Side-chain edits in a minibinder against a DUF4168 domain-containing protein

Target, a DUF4168 domain-containing protein from Gammaproteobacteria: MLKKMTALTALFIMALFSGSLQAQQPPAQQAPTPQAAPQIELTSELKSNFVSAYNDIMQIQMRYAQQLQSVTDEAEANGLQQAAQLEMQEAVEDNDLSIQEYNQIIQMASADPELLEELEAAIEAAS

Starting design, a 65-residue minibinder: SNFFPPDNLFALPFIAWVRIKIKYRKGGEEERKELERLYDRVMEMIRRPSLNAFEELIEILERLQ

In silico complex, binder last:
């Protein structure tokens, strides 16, 4: 489709991936999708669920951050990371989002400045 | 689930923070100065909504490996 866009991306990726080969690991055989982000319909309910999940995750991060401050052992720090990650995953799902939906909303906001501003303002207002 | 690749975007700021803390204790003076800058950047992402920063977080995590 847009050869300039593909050429710019391919030039950057060729320096990292495989030069001018285009067969082996190119993850992007599906050219037009910018980051393979399936489109979901962002209803008000889905946005509200995302805002709640994000704020829950911020609170979880702060709780575990306080515990991490006194940790000096690498294995213990890794254990806190795993426990926090599990709790954050549960927070996403408890707010009626799949992990894929959560990631998709982040990626959509990253590509849409108006959505980004809306969601970040809602997160700030609800926090 | 895998921490890398980023199917765990919800946890990336905290993961980065843990990795910085671990590396900071092991690093020399020049490495510690760079880690302090990365720490400040990640703390901004933890304290404020940073929905468009996930690619930067992935790059930070790759540098910490």
């Amino acid at each position: 489709m847009l050869k300039k866009m593909t050429a710019l991306t391919a030039l950057f990726i060729m320096a990292l991936f495989s030069g001018s080969l285009q067969a082996q690991q190119p993850p992007a055989q599906q050219a037009p999708t910018p980051q393979a982000a399936p489109q979901i319909e962002l209803t008000s309910e889905l946005k509200s669920n995302f805002v709640s999940a994000y704020n829950d995750i911020m609170q979880i991060q702060m709780r575990y951050a306080q515990q991490l401050q006194s940790v000096t052992d690498e294995a213990e720090a890794n254990g806190l990371q795993q426990a926090a990650q599990l709790e954050m995953q549960e927070a996403v799902e408890d707010n009626d989002l799949s992990i894929q939906e959560y990631n998709q909303i982040i990626q959509m906001a990253s590509a849409d400045p108006e959505l980004l501003e809306e969601l970040e303002a809602a997160i700030e207002a609800a926090s | 689930s895998n921490f890398f690749p980023p199917d765990n975007l919800f946890a990336l700021p905290f993961i980065a923070w843990v990795r910085i803390k671990i590396k900071y204790r092991k690093g020399g003076e020049e490495e510690r100065k760079e880690l302090e800058r990365l720490y400040d950047r990640v703390m901004e992402m933890i304290r404020r909504p940073s929905l468009n920063a996930f690619e930067e977080l992935i790059e930070i995590l790759e540098r910490l490996q």

All structures and binding effects described here are computed, and none has been measured. The site is largely helical. The binder's first helix lies along a surface where target Ala65, Leu68, Ala77, Ala84 and Met88 sit among glutamines, and its early end reaches target Ile99, Tyr102 and Asn103. The binder's second helix touches target Gln61, and the loop after it meets a hydrophobic patch formed by target Phe50, Tyr54, Leu116, Leu119 and Ile123. Each candidate is made by editing the best design so far, initially the starting design.

For the Ala11→Leu/Ile15→Gln candidate, binding is expected to be far weaker than that of the starting design, which is retained. Both positions lie in the first helix, where Ala11 rests against target Gln85 and Ile15 against target Gln81 and Gln85. The candidate cannot be placed reliably on the target. Leucine may crowd a space suited to a methyl group, or glutamine may give up useful nonpolar contact, but the two effects cannot be separated.

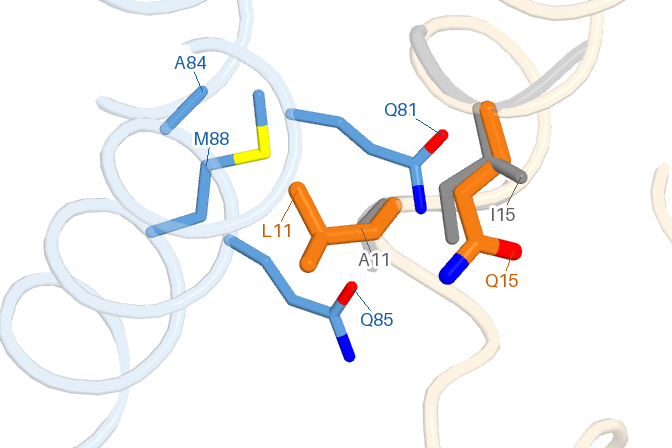
Ala11→Leu/Ile15→Gln laid onto the earlier pose, with old side chains in gray, new ones in orange, and target Gln81, Ala84, Gln85 and Met88 in blue. These views use one predicted model apiece and draw its polar contacts as dashes; some don't hold up in repeat predictions, and the text doesn't count them.

The binder with Arg19→Thr/Arg47→Trp is predicted to bind far less avidly than the starting design, and the edits are dropped. Arg19, in the first helix, only grazes target Gln81, and Arg47, in the second, only grazes target Met58. Such marginal contacts do not explain why the candidate lacks a dependable bound structure.

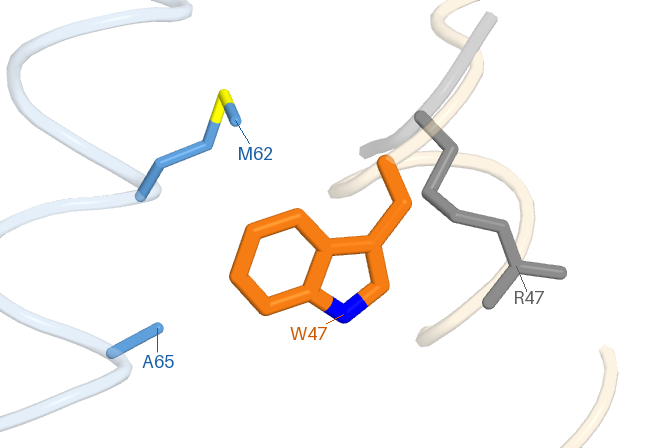
Arg47→Trp beside target Met62 and Ala65.

Predicted affinity with Ile22→Met improves on the starting design, and this candidate becomes the best design so far. Late in the first helix, methionine touches target Glu74 and Ala77, just as isoleucine does. Elsewhere, binder Ala11 gains contact with target Met88 and binder Phe14 with target Gln61, while binder Val18 loses target Ala77 and binder Leu51 loses target Ile123. The flexible, unbranched side chain may let the helix settle differently, although the local contacts do not account for the gain.

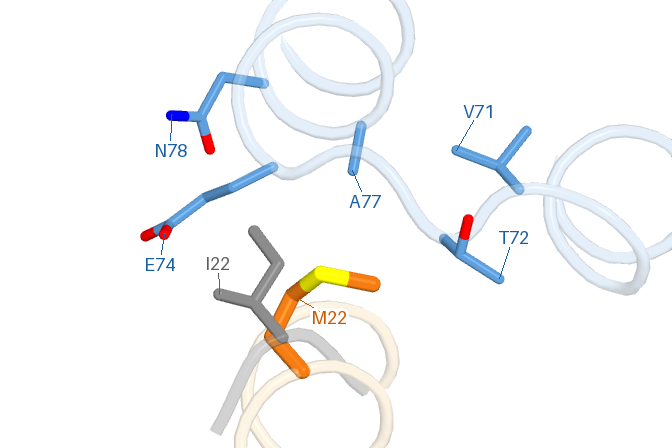
Ile22→Met among target Val71, Thr72, Glu74, Ala77 and Asn78.

For Met22→His/Asn52→Ser, we expect much weaker binding than for the best design so far, so neither edit is kept. Before the edits, Met22 lies against target Glu74 and Ala77, and the loop residue Asn52 against target Leu116. Afterwards the binding mode is uncertain. A rigid, polar ring may suit the alanine surface poorly, and serine may be too short to reach the leucine.

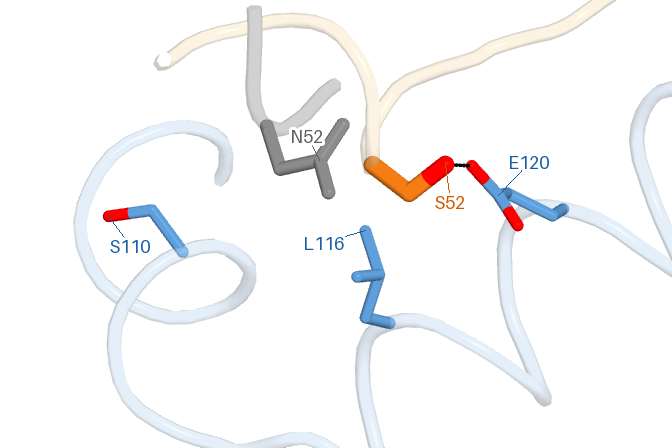
Asn52→Ser near target Ser110, Leu116 and Glu120.

With Phe14→Thr, the binder is predicted to hold the target less avidly than the best design so far, and phenylalanine stays. From the middle of the first helix, Phe14 contacts target Gln61, Tyr64, Ala65, Leu68, Gln81, Ala84 and Met88, and makes a backbone hydrogen bond to that same Gln61. Threonine only brushes target Gln61, Gln81, Ala84 and Met88. The likely cost of this single edit is a largely nonpolar pocket left underfilled.

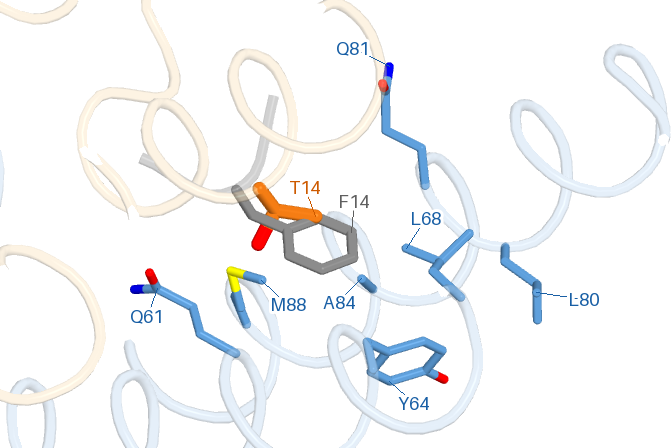
Phe14→Thr with target Gln61, Tyr64, Leu68, Gln81, Ala84 and Met88.

Predicted affinity with Val18→Met/Leu51→Val declines sharply from the best design so far, which stands. Val18, in the first helix, touches target Gln81. Leu51 reaches from the loop to target Phe50, Tyr54, Ala109, Leu116, Leu119 and Glu120, with backbone hydrogen bonds to target Ser110 and Glu120. No trustworthy complex emerges for the candidate. Valine plausibly falls short of the hydrophobic patch, though crowding by the longer methionine could also contribute.

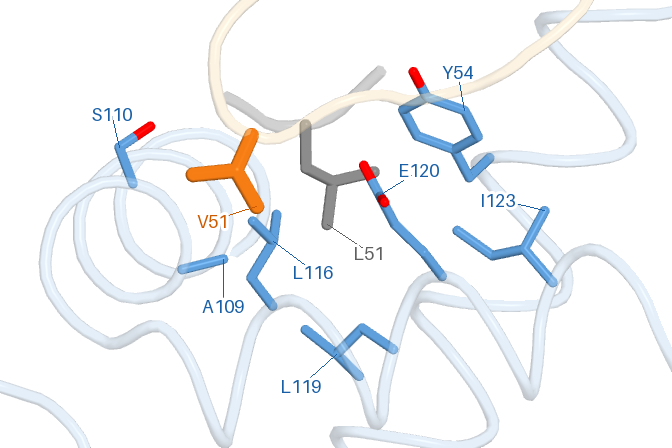
Leu51→Val laid onto the earlier pose, with target Tyr54, Ala109, Leu116, Leu119 and Glu120.

For Leu51→Arg/Leu64→Val, binding is expected to be far weaker than for the best design so far, and the candidate is set aside. Its position on the target is unresolved. Binder Leu64, in the third helix, has no lasting target contact, whereas arginine at position 51 would bring a charge to the patch around target Tyr54, Leu116 and Leu119. Burying that charge is the more obvious liability, but an effect of valine on the binder's fold is not excluded.

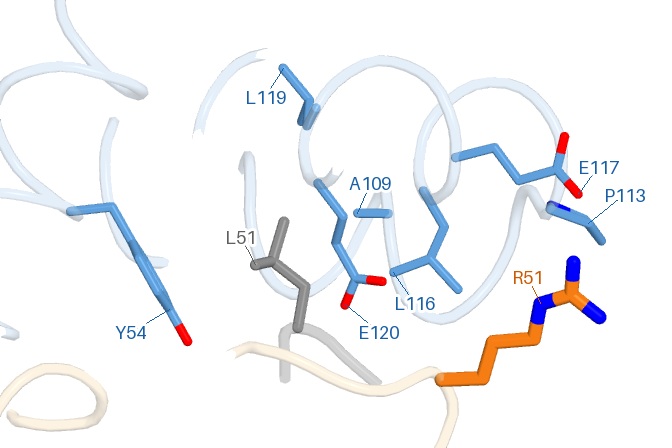
Leu51→Arg laid onto the earlier pose, with target Tyr54, Leu116, Glu117, Leu119 and Glu120.

The binder with Phe54→Thr is predicted to bind about as avidly as the best design so far, which remains unchanged. Phe54, in the third helix, leans on target Ile106, and threonine scarcely reaches it. This aromatic contact appears to add little, in contrast to binder position 14, where the same exchange is costly.

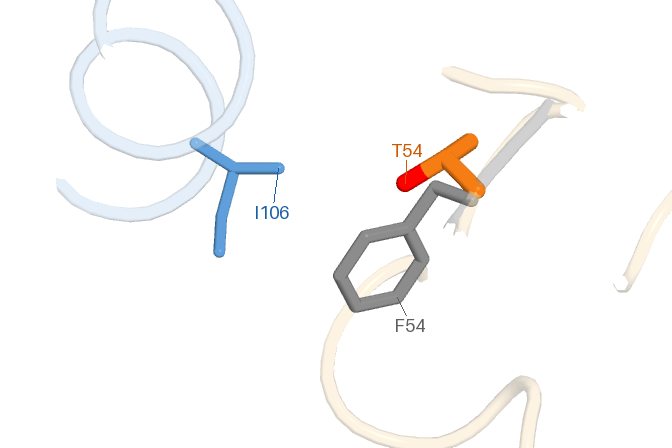
Phe54→Thr beside target Ile106.

Computed affinity with Ser1→Glu/Phe14→Ser falls far below that of the best design so far, and both edits are discarded. The terminal Ser1 makes no persistent contact, while Phe14 occupies the pocket lined by target Tyr64, Leu68, Ala84 and Met88. The candidate has no well-defined bound arrangement. Given the result with threonine, loss of the ring is the probable main cause, although the added glutamate is not examined alone.

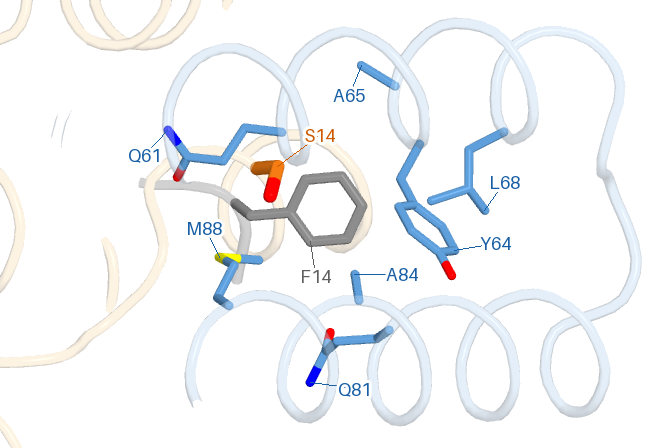
Phe14→Ser laid onto the earlier pose, with target Gln61, Tyr64, Leu68, Ala84 and Met88.

For Lys21→Val/Phe54→Thr, we expect stronger binding than for the best design so far, and both edits are carried forward alongside Met22. In the first helix, Lys21 touches target Leu68 and Gln69 and donates hydrogen bonds to the backbone of target Leu68, Gln69 and Val71. Valine keeps only the nonpolar contact with the leucine, and binder Arg25 takes over those hydrogen bonds. Thr54 again skims target Ile106. Because Phe54→Thr alone makes little difference in the same background, the gain probably comes from Val21, perhaps because it covers the leucine while leaving the backbone carbonyls to arginine.

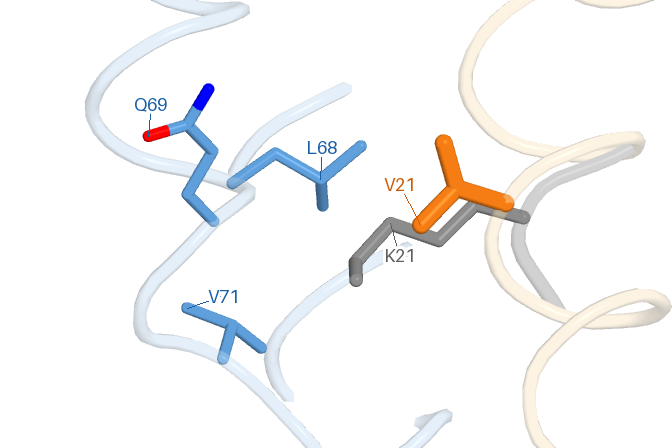
Lys21→Val beside target Leu68, Gln69 and Val71.

With Pro5→Asn/Phe10→Tyr, the binder is expected to bind about as avidly as the best design so far, and the edits are not adopted. Neither residue at loop position 5 engages the target consistently. At position 10, in the first helix, tyrosine preserves the contacts of phenylalanine with target Gln85, Met88, Gln89, Ile99 and Tyr102, and adds a backbone hydrogen bond to target Asn103. This partly polar pocket seems to accept either ring.

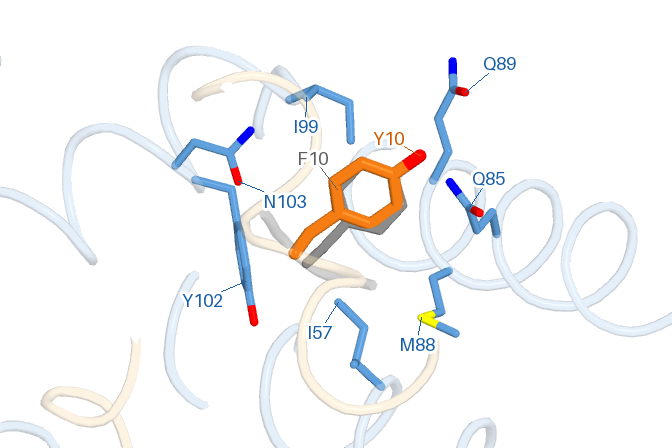
Phe10→Tyr among target Gln85, Met88, Gln89, Ile99, Tyr102 and Asn103.

Predicted affinity with Ile46→Ala drops steeply from the best design so far, so isoleucine is retained. Ile46, in the second helix, sits against target Gln61 and Met62. With alanine the binder shifts, and the residue instead makes a backbone hydrogen bond to target Tyr54. Also lost are the contact of binder Ala11 with target Met88, the hydrogen bond of binder Phe14 to target Gln61, and a salt bridge between binder Arg48 and target Glu124. The bulk of isoleucine appears to brace the binder in an orientation on which distant contacts depend.

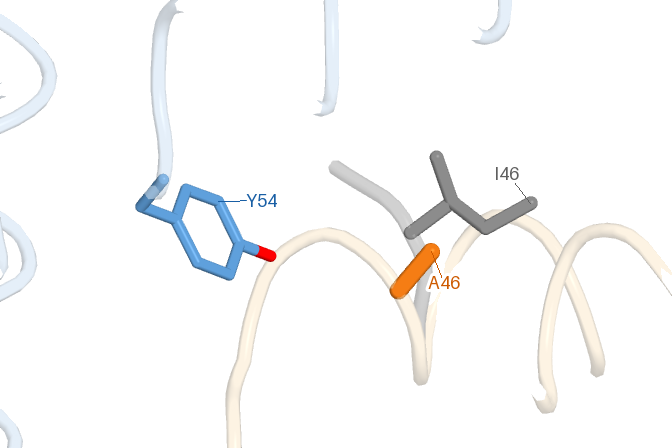
Ile46→Ala near target Tyr54, with the old binder laid onto the new pose.

For Leu9→His, binding is expected to be weaker than for the best design so far, and leucine stays. Both side chains touch target Asn103 from the start of the first helix. With histidine, however, the binder moves, separating its Arg48 from target Glu124 and its Pro49 from target Met58. A flat, polar ring may seat this end of the helix less well than an aliphatic side chain does.

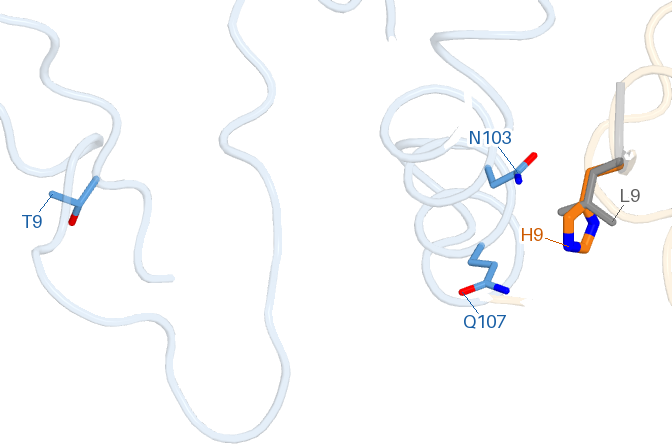
Leu9→His with target Thr9, Asn103 and Gln107.

The binder with Phe14→Pro/Glu62→Lys is predicted to bind much less avidly than the best design so far, and is not taken further. It finds no reliable placement. Proline removes the ring that contacts target Tyr64, Ala84 and Met88 and, lacking an amide hydrogen, may also distort the first helix. Binder Glu62, in the third helix, has no stable target contact, and the share of its charge reversal in the decline is unknown.

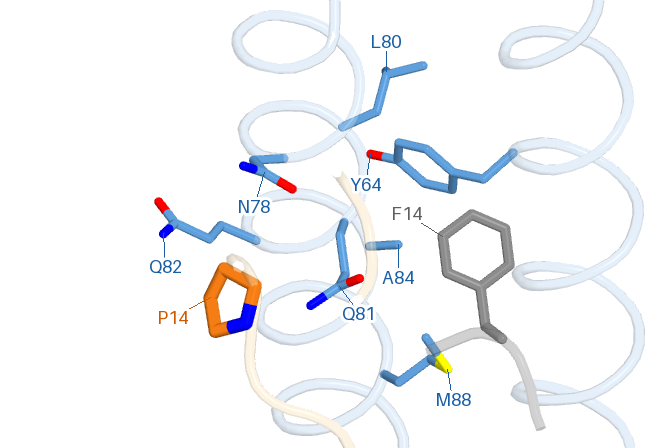
Phe14→Pro laid onto the earlier pose, with target Tyr64, Leu80, Gln81, Ala84 and Met88.

Modelled affinity with Val18→Glu/Pro49→Val shows a large decline from the best design so far, which is kept. There, Val18 contacts target Leu68 and Gln81, and the loop residue Pro49 contacts target Met58, Glu120, Ile123 and Glu124. The candidate's own contacts cannot be assigned with confidence. A carboxylate beside the target leucine could be unfavorable, as could a loop no longer stiffened by proline.

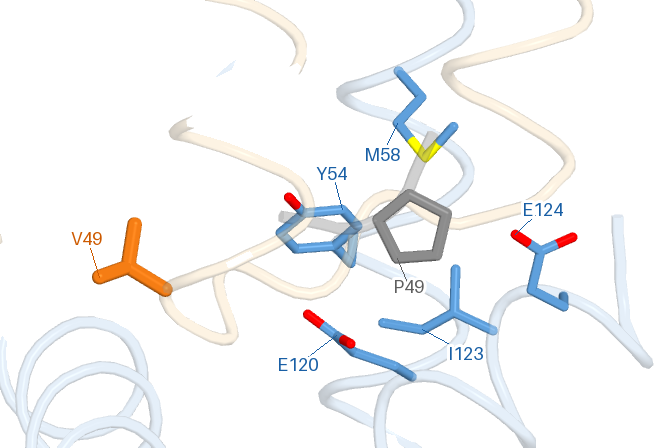
Pro49→Val laid onto the earlier pose, with target Tyr54, Met58, Glu120, Ile123 and Glu124.

For Trp17→Leu/Met22→Ile, we expect stronger binding than for the best design so far, and both first-helix edits are kept. Trp17 touches target Ala65, whereas leucine also reaches target Leu68. Met22 by this stage touches only target Ala77, and isoleucine adds target Glu74. Binder Pro13, Val18 and Met43 gain contacts with target Gln61, Ala77 and Ala65, respectively. Binder Phe14 loses target Ala65 and Met88, and binder Arg25 loses its hydrogen bond to target Leu68. The smaller leucine may allow a closer fit, but neither edit can be credited alone. Since Ile22→Met helps in the starting design, either the preference at position 22 depends on its neighbors or Leu17 outweighs the cost of the reversal.

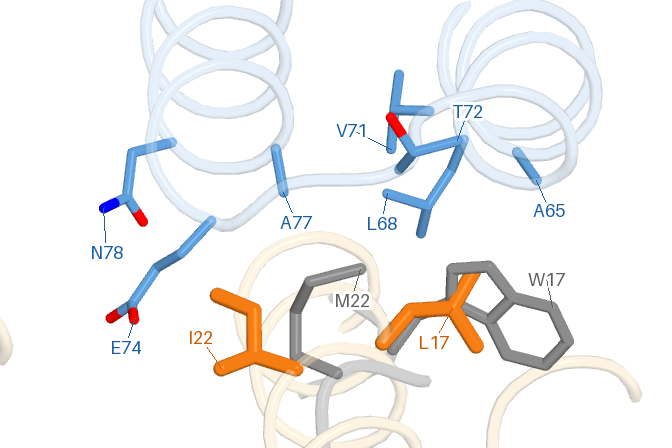
Trp17→Leu/Met22→Ile with target Ala65, Leu68, Val71, Glu74 and Ala77.

This candidate is the best overall. It differs from the start by Trp17→Leu/Lys21→Val/Phe54→Thr and is predicted to bind far better, with a confidently modelled interface. Its sequence is: SNFFPPDNLFALPFIALVRIVIKYRKGGEEERKELERLYDRVMEMIRRPSLNATEELIEILERLQ

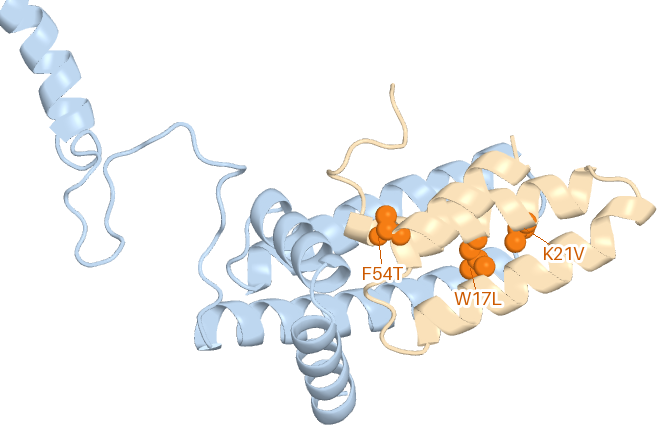
The final complex, with the target in pale blue, the binder in pale orange, and side chains that differ from the start as orange spheres.

The predictions favor a first helix with a continuous nonpolar face. It needs a large ring at binder position 14 for the pocket around target Tyr64, Leu68 and Ala84, accepts phenylalanine or tyrosine at position 10, and does better with leucine than histidine at position 9. Aliphatic Leu17, Val18 and Val21 surround target Leu68 in the best design, while binder Arg25 and Lys26 make polar contacts with the backbone of target Val71 and with target Glu74. Beyond this helix, the predictions favor the bulk of binder Ile46 and, on the evidence of paired edits only, keeping binder Ala11, Ile15, Pro49 and Leu51, the last in the patch around target Tyr54. Binder position 54 needs no ring. They disfavor small side chains at binder positions 14 and 46 and, less certainly, proline at 14 or a charge at 18 or 51.